Designing a small binder for a Paenibacillus Rieske domain

The chemical problem at this site is to cover exposed hydrophobic side chains while satisfying the histidines, charged groups and backbone atoms mixed in among them. The surface is made of strands and loops on a Rieske [2Fe-2S] domain-containing protein from Paenibacillus, and the design is a 92-residue minibinder. All structures and binding outcomes here are computed predictions, not measurements.

Target sequence: MVWNLVAREGEIAPGKAKLVQVDNKQIGIFYEGNKYYAILNICPHFHAEICKGHVTGTLICHSFEEYEMRHDELVLRCPWHHWEFAMDSGKAVIPSIKQRLKIYEVKVEDGNVFVAV

Starting binder: GQNLKVKSFRERDNYIAAVQDENGNLWVGYLDKEEYDIFSAMLEKRRRSGPDKDVSIEMFPDDTGNPEFKIVIAVDKDTGRELTIPVRRARQ

Backbone model:
């Protein structure tokens, strides 16, 4: 594991990843809810660019007449088939999907953002 | 065929298709804005004419075989316009 400088603090706006190349990997760096996320830019389904997907909340359905979007757990939704993954764990929202996103550790030091690859 | 309850709604920048199947199971799919506008117009037409008259909406297995996922196909019979919407079992 090597710490790689990927951004300055404040460089990355919510809603759109900064794509960076680290060795042979393309990694999306997100800033959401005062937290950084680093995610490999490959959806495990059909290898779409997952980091170009939609950062959003989780939709809960109480009945056909009552829906709630919860924003306390962020998901990244794949742009192709809309598979949804928790951004903090990479785990699919639907439990029967065993494929996961690859997540990398992030730290901020002296105004710089680093990713462990 | 199928006796589905179907609606569309918006939540912030999410455009949602919601389906209840004949067994009472709930399903959700996501649309872009253009698809949402087309789908919503199809739903209004279906409401006015009744199911499977001017607009058909049916649900099928998807390519994975996973029972948590389906495909919804909506067809405007007058124009031949077709939407294919991936849906998943709704979370409760």
């Amino acid at each position: 594991m090597v710490w790689n400088l990927v951004a300055r603090e404040g460089e990355i706006a919510p809603g759109k990843a900064k794509l960076v190349q680290v060795d042979n990997k393309q990694i999306g760096i997100f800033y959401e809810g005062n937290k950084y996320y680093a995610i490999l830019n490959i959806c495990p389904h059909f290898h779409a660019e997952i980091c170009k997907g939609h950062v959003t909340g989780t939709l809960i359905c109480h009945s056909f007449e009552e829906y709630e979007m919860r924003h306390d757990e962020l998901v990244l939704r794949c742009p192709w088939h809309h598979w949804e993954f928790a951004m903090d764990s990479g785990k699919a929202v639907i439990p029967s999907i065993k494929q996961r996103l690859k997540i990398y550790e992030v730290k901020v030091e002296d105004g710089n953002v680093f990713v462990a690859v | 065929g199928q006796n589905l309850k179907v609606k569309s709604f918006r939540e912030r920048d999410n455009y949602i298709a919601a389906v209840q199947d004949e067994n009472g199971n709930l399903w959700v799919g996501y649309l872009d804005k253009e698809e949402y506008d087309i789908f919503s117009a199809m739903l209004e037409k279906r409401r006015r004419s009744g199911p499977d008259k001017d607009v058909s909406i049916e649900m099928f297995p998807d390519d994975t075989g996973n029972p948590e996922f389906k495909i919804v196909i909506a067809v405007d019979k007058d124009t031949g316009r077709e939407l294919t919407i991936p849906v998943r079992r709704a979370r409760q």

Mutations are always in the binder. Each variant is built on the reference, meaning the best design so far, and compared with it.

The first variant, N66D/E68L, changes two loop residues: N66 hydrogen-bonds to target S96, and E68 rests against target I94. Set against the starting design, it is predicted to bind tighter, and it becomes the reference. D66 and L68 keep the same partners, while binder R91 gains contact with target I60. Removing a charge from beside an isoleucine plausibly helps, though either mutation could be responsible.

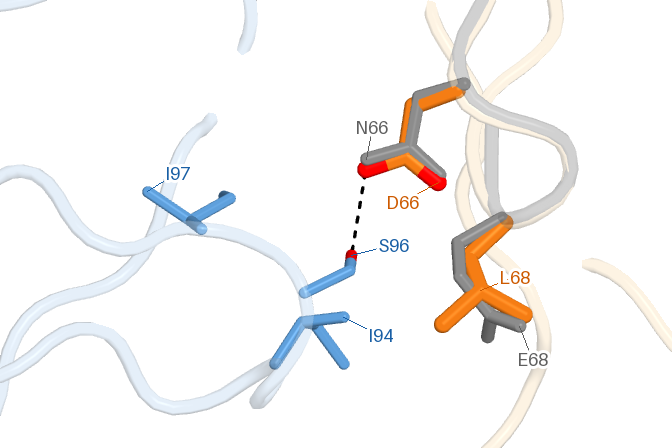
E68L and N66D near target I94, S96 and I97, with old side chains gray, new ones orange and target residues blue. Only one of the repeated predictions is pictured each time, with dashes for its possible hydrogen bonds; the description keeps to bonds found in a majority of the models.

N14T/F69Y alters two strand positions. N14 hydrogen-bonds to target H54, T56 and R77 and touches M69, while F69 lies against target W83, I94 and I97. The binder with these mutations is predicted to underperform the reference. Y69 keeps the phenylalanine's contacts, but T14 retains only target M69, and nearby binder E11 and D13 lose hydrogen bonds. Threonine is probably too short to reach the amide's partners.

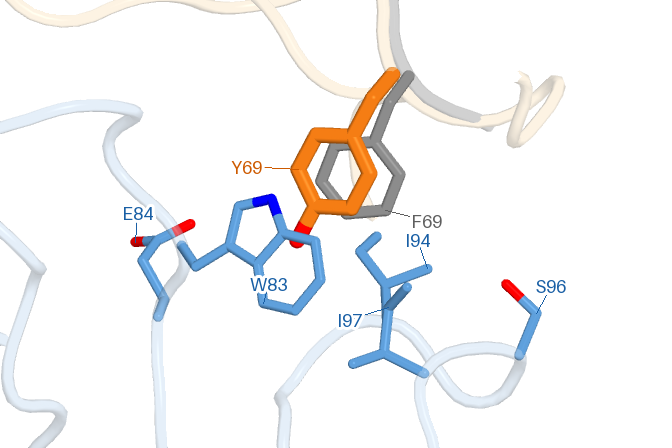
F69Y with target W83, E84, I94, S96 and I97.

In I16E/R91Q, the strand residue I16 starts against target L59. The loop residue R91 hydrogen-bonds to target T58, touches I60, V93 and I94, and pairs backbone to backbone with C61. The mutations appear strongly detrimental to predicted binding. E16 only grazes target L59 and M69, and Q91 loses target T58 and I94. A carboxylate beside leucine is a likely cost, added to the shorter reach at 91.

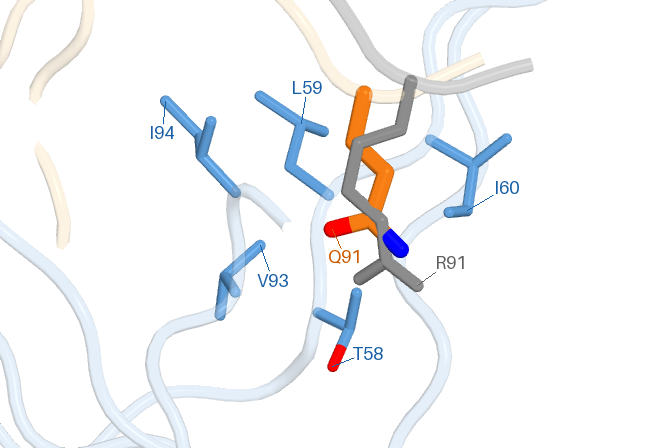
R91Q with target T58, L59, I60, V93 and I94.

D13N/R91Q combines the same glutamine with a change at loop residue D13, which touches and hydrogen-bonds to target H54. Predicted binding is down against the reference. N13 has no stable partner, and Q91 keeps only target V93 and the C61 backbone bond. The histidine may prefer a carboxylate, but R91Q could also account for the loss. The larger drop with I16E/R91Q suggests a separate penalty for E16.

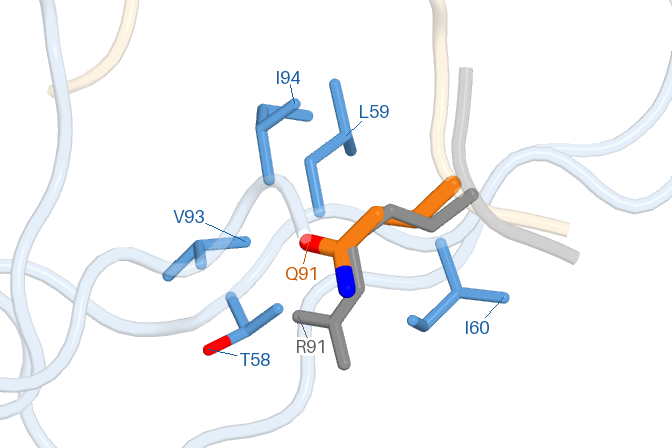
R91Q, from D13N/R91Q, beside target T58, L59, I60, V93 and I94.

S40N/F69T changes a helix residue with no lasting target contact, along with the phenylalanine lying on target W83, I94 and I97. This variant is predicted to bind tighter than the reference and replaces it, so all later variants build on N66D/E68L/S40N/F69T. N40 stays off the interface. T69 now touches target H81, binder T64 reaches target F46 and H81, and binder F9 meets target L59. A smaller residue at 69 may let the neighbouring loop settle differently, although F69T is not tested alone.

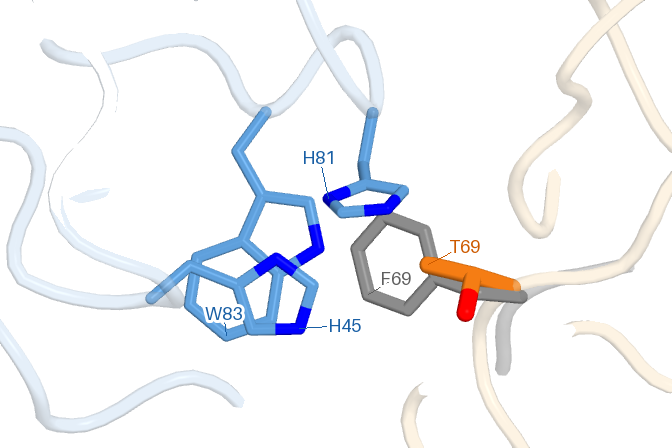
F69T with target H45, H81 and W83, the old binder superimposed on the new pose.

K7Y/Q20Y puts tyrosines on neighbouring strands. K7 hydrogen-bonds to the backbone of target F64 and lies along F64 and Y67, while Q20 also touches target F64. The double mutant is predicted to fall far short of the reference. Y20 adds hydrogen bonds to target Y67 and the E65 backbone, but Y7 touches only target E65, and binder K5 leaves target F64. The new bonds apparently cannot replace the lysine's fit.

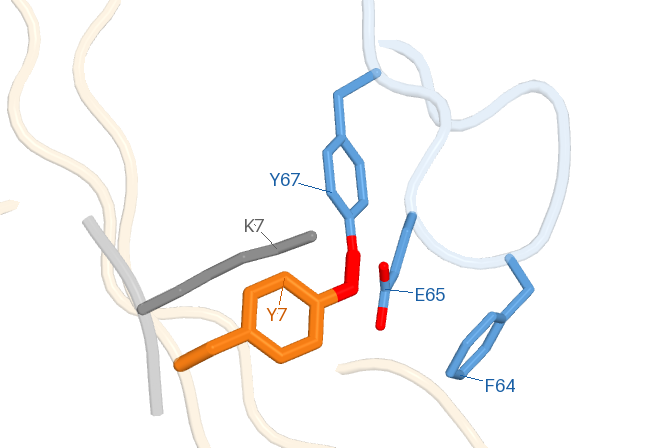
K7Y with target F64, E65 and Y67.

V28H/R91A replaces a strand valine that just brushes target L59, C61 and H82. It also removes R91, which in this reference forms a salt bridge with target E73, touches I60 and V93, and pairs with the C61 backbone. The change appears detrimental to modelled binding. H28 rests on target L59, and A91 touches only target I94. As with both glutamine variants, the result suggests that arginine's length and charge are useful at 91.

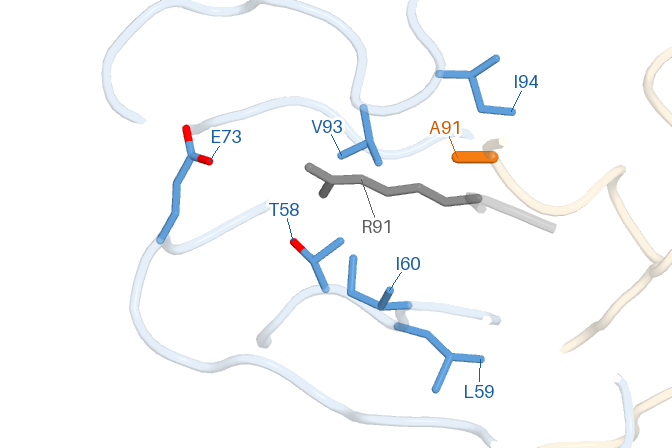
R91A with target T58, L59, I60, E73, V93 and I94.

R12M/R88E exchanges two arginines. Loop residue R12 hydrogen-bonds to target H71. Strand residue R88 forms a salt bridge with target E84, bonds to the H82 backbone, and lies against H82, W83 and I94. Binding is computed to be down relative to the reference. M12 hardly reaches target H71, and E88 keeps target I94 but brings its negative charge close to E84. Turning attraction into repulsion is the likeliest cause.

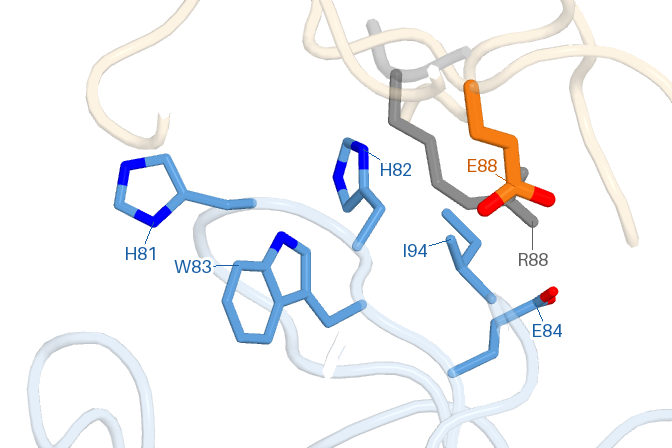
R88E with target H81, H82, W83, E84 and I94.

N14D/Q20K changes the asparagine that now bonds to target T56 and R77 and the glutamine resting on target F64. Compared with the reference, the variant is expected to bind more weakly. D14 bonds to target H54 and T56 and forms a salt bridge with R77, and K20 stays on target F64. However, binder D13 loses target H54, and binder E11 loses its bond to target H71. Adjacent carboxylates at 13 and 14 may interfere with each other, though K20 could contribute.

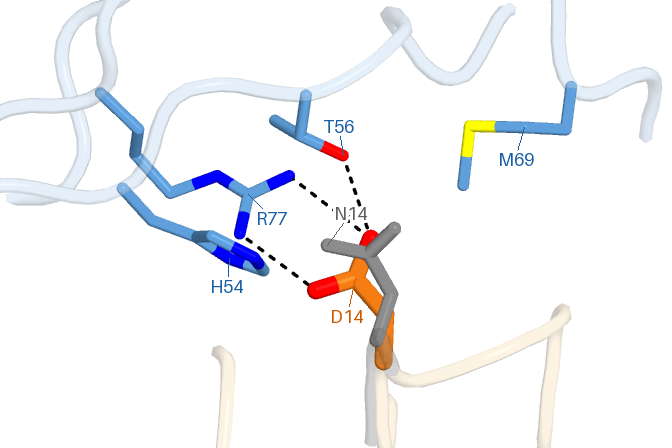
N14D with target H54, T56, M69 and R77.

K7R/N14Y enlarges both the lysine bonded to the target F64 backbone and the asparagine bonded to target T56 and R77. This binder is predicted to underperform the reference by a wide margin. R7 touches target F64 but loses the backbone bond and Y67. Y14 keeps target T56 and M69 but loses R77, and binder D13 again leaves target H54. Positive charge alone seems insufficient at 7, and a ring at 14 probably disturbs the polar cluster.

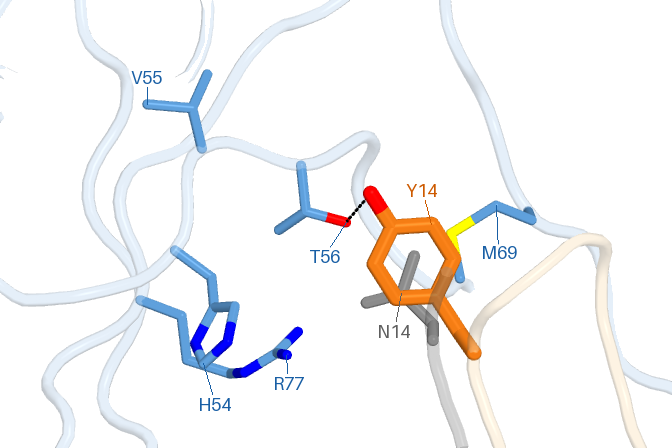
N14Y with target H54, V55, T56, M69 and R77.

K7M/Y30L replaces the same lysine, on target F64 and Y67, together with strand residue Y30, which lies against target R77 and H82 and makes a backbone hydrogen bond with H82. The pair appears very damaging to predicted binding. M7 touches target F64 and E65 without a hydrogen bond. L30 shifts to target T56 and R77, while binder N14 loses its R77 bond. Every replacement of K7 loses the F64 backbone bond, which implicates the lysine's amine, although each comes with a second mutation.

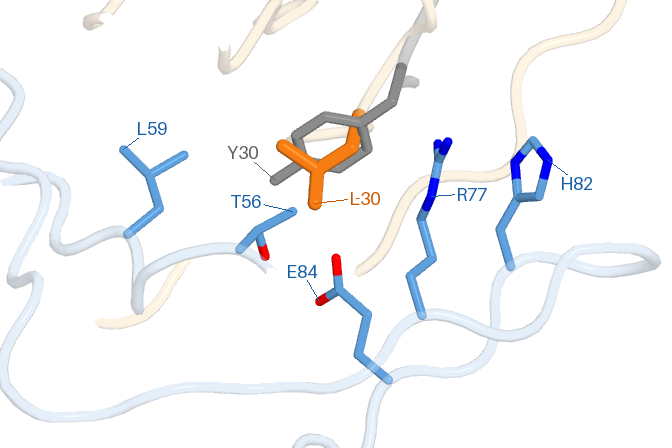
Y30L with target T56, L59, R77, H82 and E84.

V6T/R12Y changes a strand residue that only skims target F64 and the arginine bonded to target H71. Predicted binding is about flat, and the reference stays. T6 remains peripheral, while Y12 lies against target M69 and H71. Ring contact may compensate for the lost hydrogen bond. Arginine thus seems dispensable at 12, which points further toward R88E as the main cost in R12M/R88E.

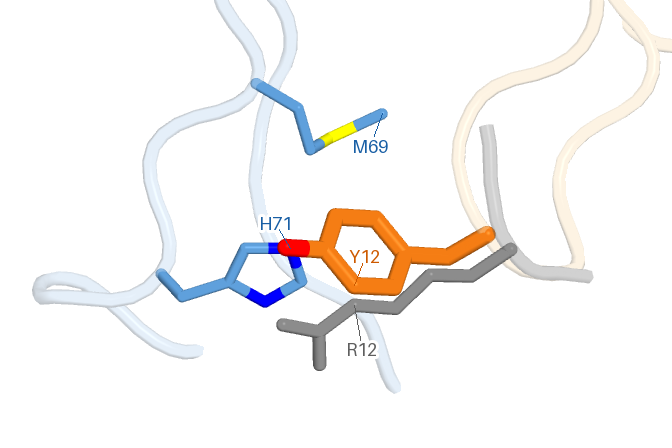
R12Y with target M69 and H71.

In A18K/L68N, strand residue A18 starts against target Y67 and loop residue L68 against target I97. Variant and reference are predicted to bind about equally, so neither mutation is kept. K18 bonds to the backbone of target S63, F64 and E66, while binder K7 loses its own F64 bond. N68 keeps target I97 and bonds to S96. One lysine seems to take over the other's role, and position 68 apparently need not be hydrophobic.

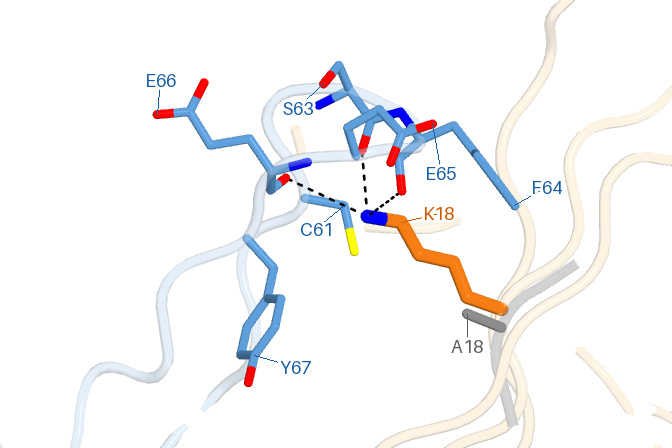
A18K with target C61, S63, F64, E65, E66 and Y67.

V6E/P86V alters the valine at the edge of target F64 and a strand proline that touches target H82 and bonds to it through the backbone. The binder with V6E/P86V roughly matches the reference in prediction and is not adopted. E6 stays marginal, and V86 keeps the bond while resting on target H81. A backbone interaction can survive a change of side chain, which may explain the tolerance.

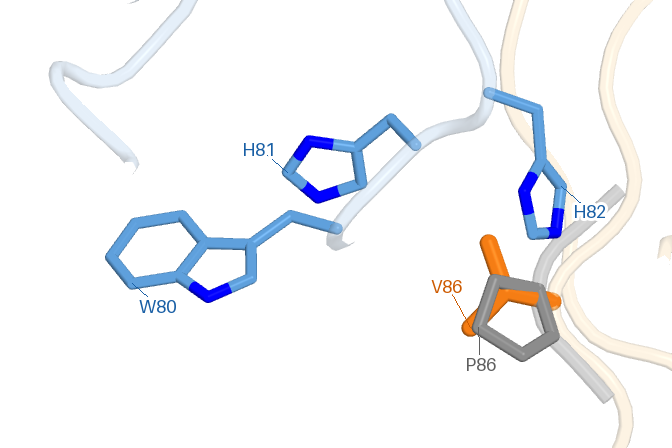
P86V with target W80, H81 and H82.

K5V/R88Q changes a strand lysine lying on target F64 and the arginine that bridges to target E84 and contacts H82, W83 and I94. The mutations appear unfavorable for computed binding. V5 still touches target F64. Q88 hydrogen-bonds to target E84 and keeps I94 but loses H82 and W83. Since a neutral residue also accompanies a drop, avoiding repulsion at 88 is probably not enough.

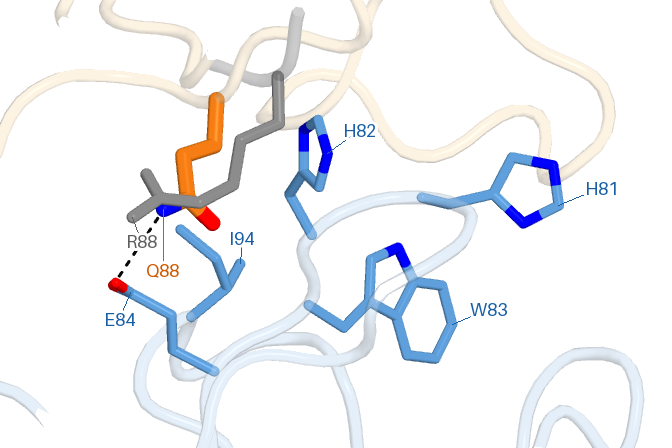
R88Q with target H81, H82, W83, E84 and I94.

V28A/D66N trims the valine loosely near target L59, C61 and H82 and restores asparagine at 66, where aspartate now bonds to target H45. Modelled binding is down against the reference. A28 makes only faint contacts, and N66 returns to target S96. Binder T64 loses target F46 and H81, and binder L68 loses target I97. D66 may hold this loop in place, but V28H also appears in a variant predicted to be weaker, so the valine may matter too.

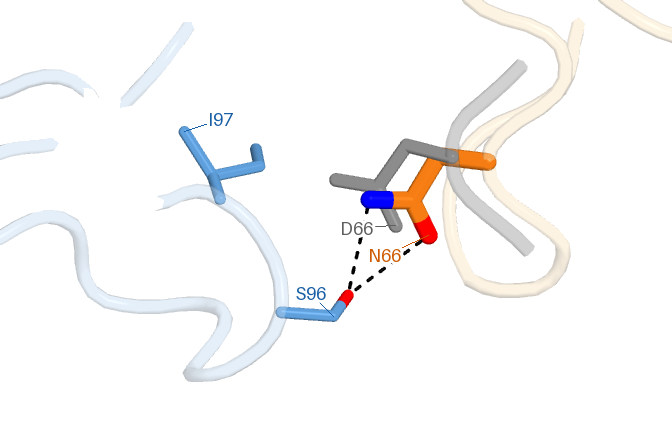
D66N with target S96 and I97, the old binder overlaid on the new pose.

E11H/I16V changes two strand residues: E11 touches target M69 and bonds to H71, and I16 sits on target L59. The variant and the reference are predicted to bind about the same, and the reference is retained. H11 preserves the bond and the methionine contact, and V16 still meets the leucine. Unlike glutamate, valine keeps position 16 hydrophobic, which probably suffices.

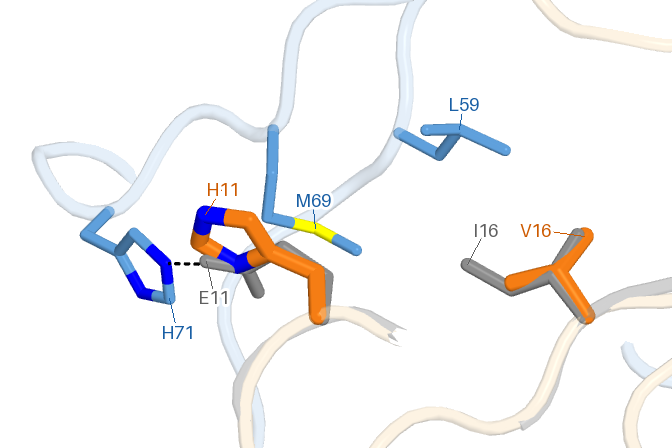
E11H and I16V with target L59, M69 and H71.

The best design overall is S40N/N66D/E68L/F69T, with a confidently modelled interface and predicted binding far better than the start.

Final binder: GQNLKVKSFRERDNYIAAVQDENGNLWVGYLDKEEYDIFNAMLEKRRRSGPDKDVSIEMFPDDTGDPLTKIVIAVDKDTGRELTIPVRRARQ

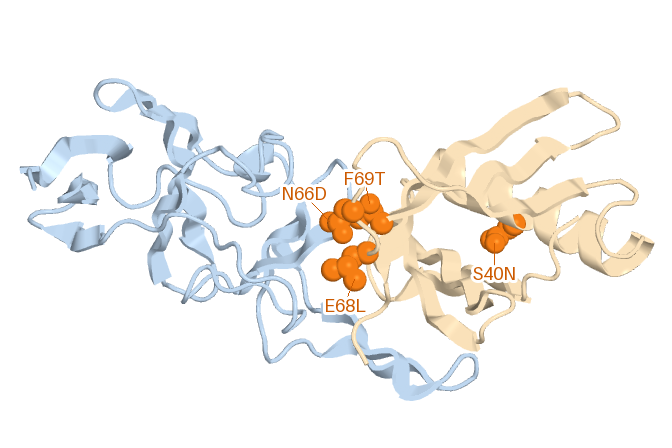
The final complex, target pale blue and binder pale orange, with side chains that differ from the start as orange spheres.

With the caveat that mutations are only tested in pairs, the predictions favor a lysine that reaches the target F64 backbone, supplied by binder K7. They favor binder D13 and a neutral N14 facing target H54, T56 and R77, an aliphatic residue at 16 against target L59, and Y30 on target R77 and H82. Arginines at binder 88 and 91 suit target E84 and E73 and the hydrophobic residues beside them. A small residue at 69, with D66, appears to seat the binder loop against target H45, F46 and H81.

Binder positions 6, 11, 12, 18, 68 and 86 tolerate some substitution. The predictions argue against an acid at 16 or 88, shortening either anchoring arginine, replacing V28, and changing K7 or N14, even to a close chemical relative.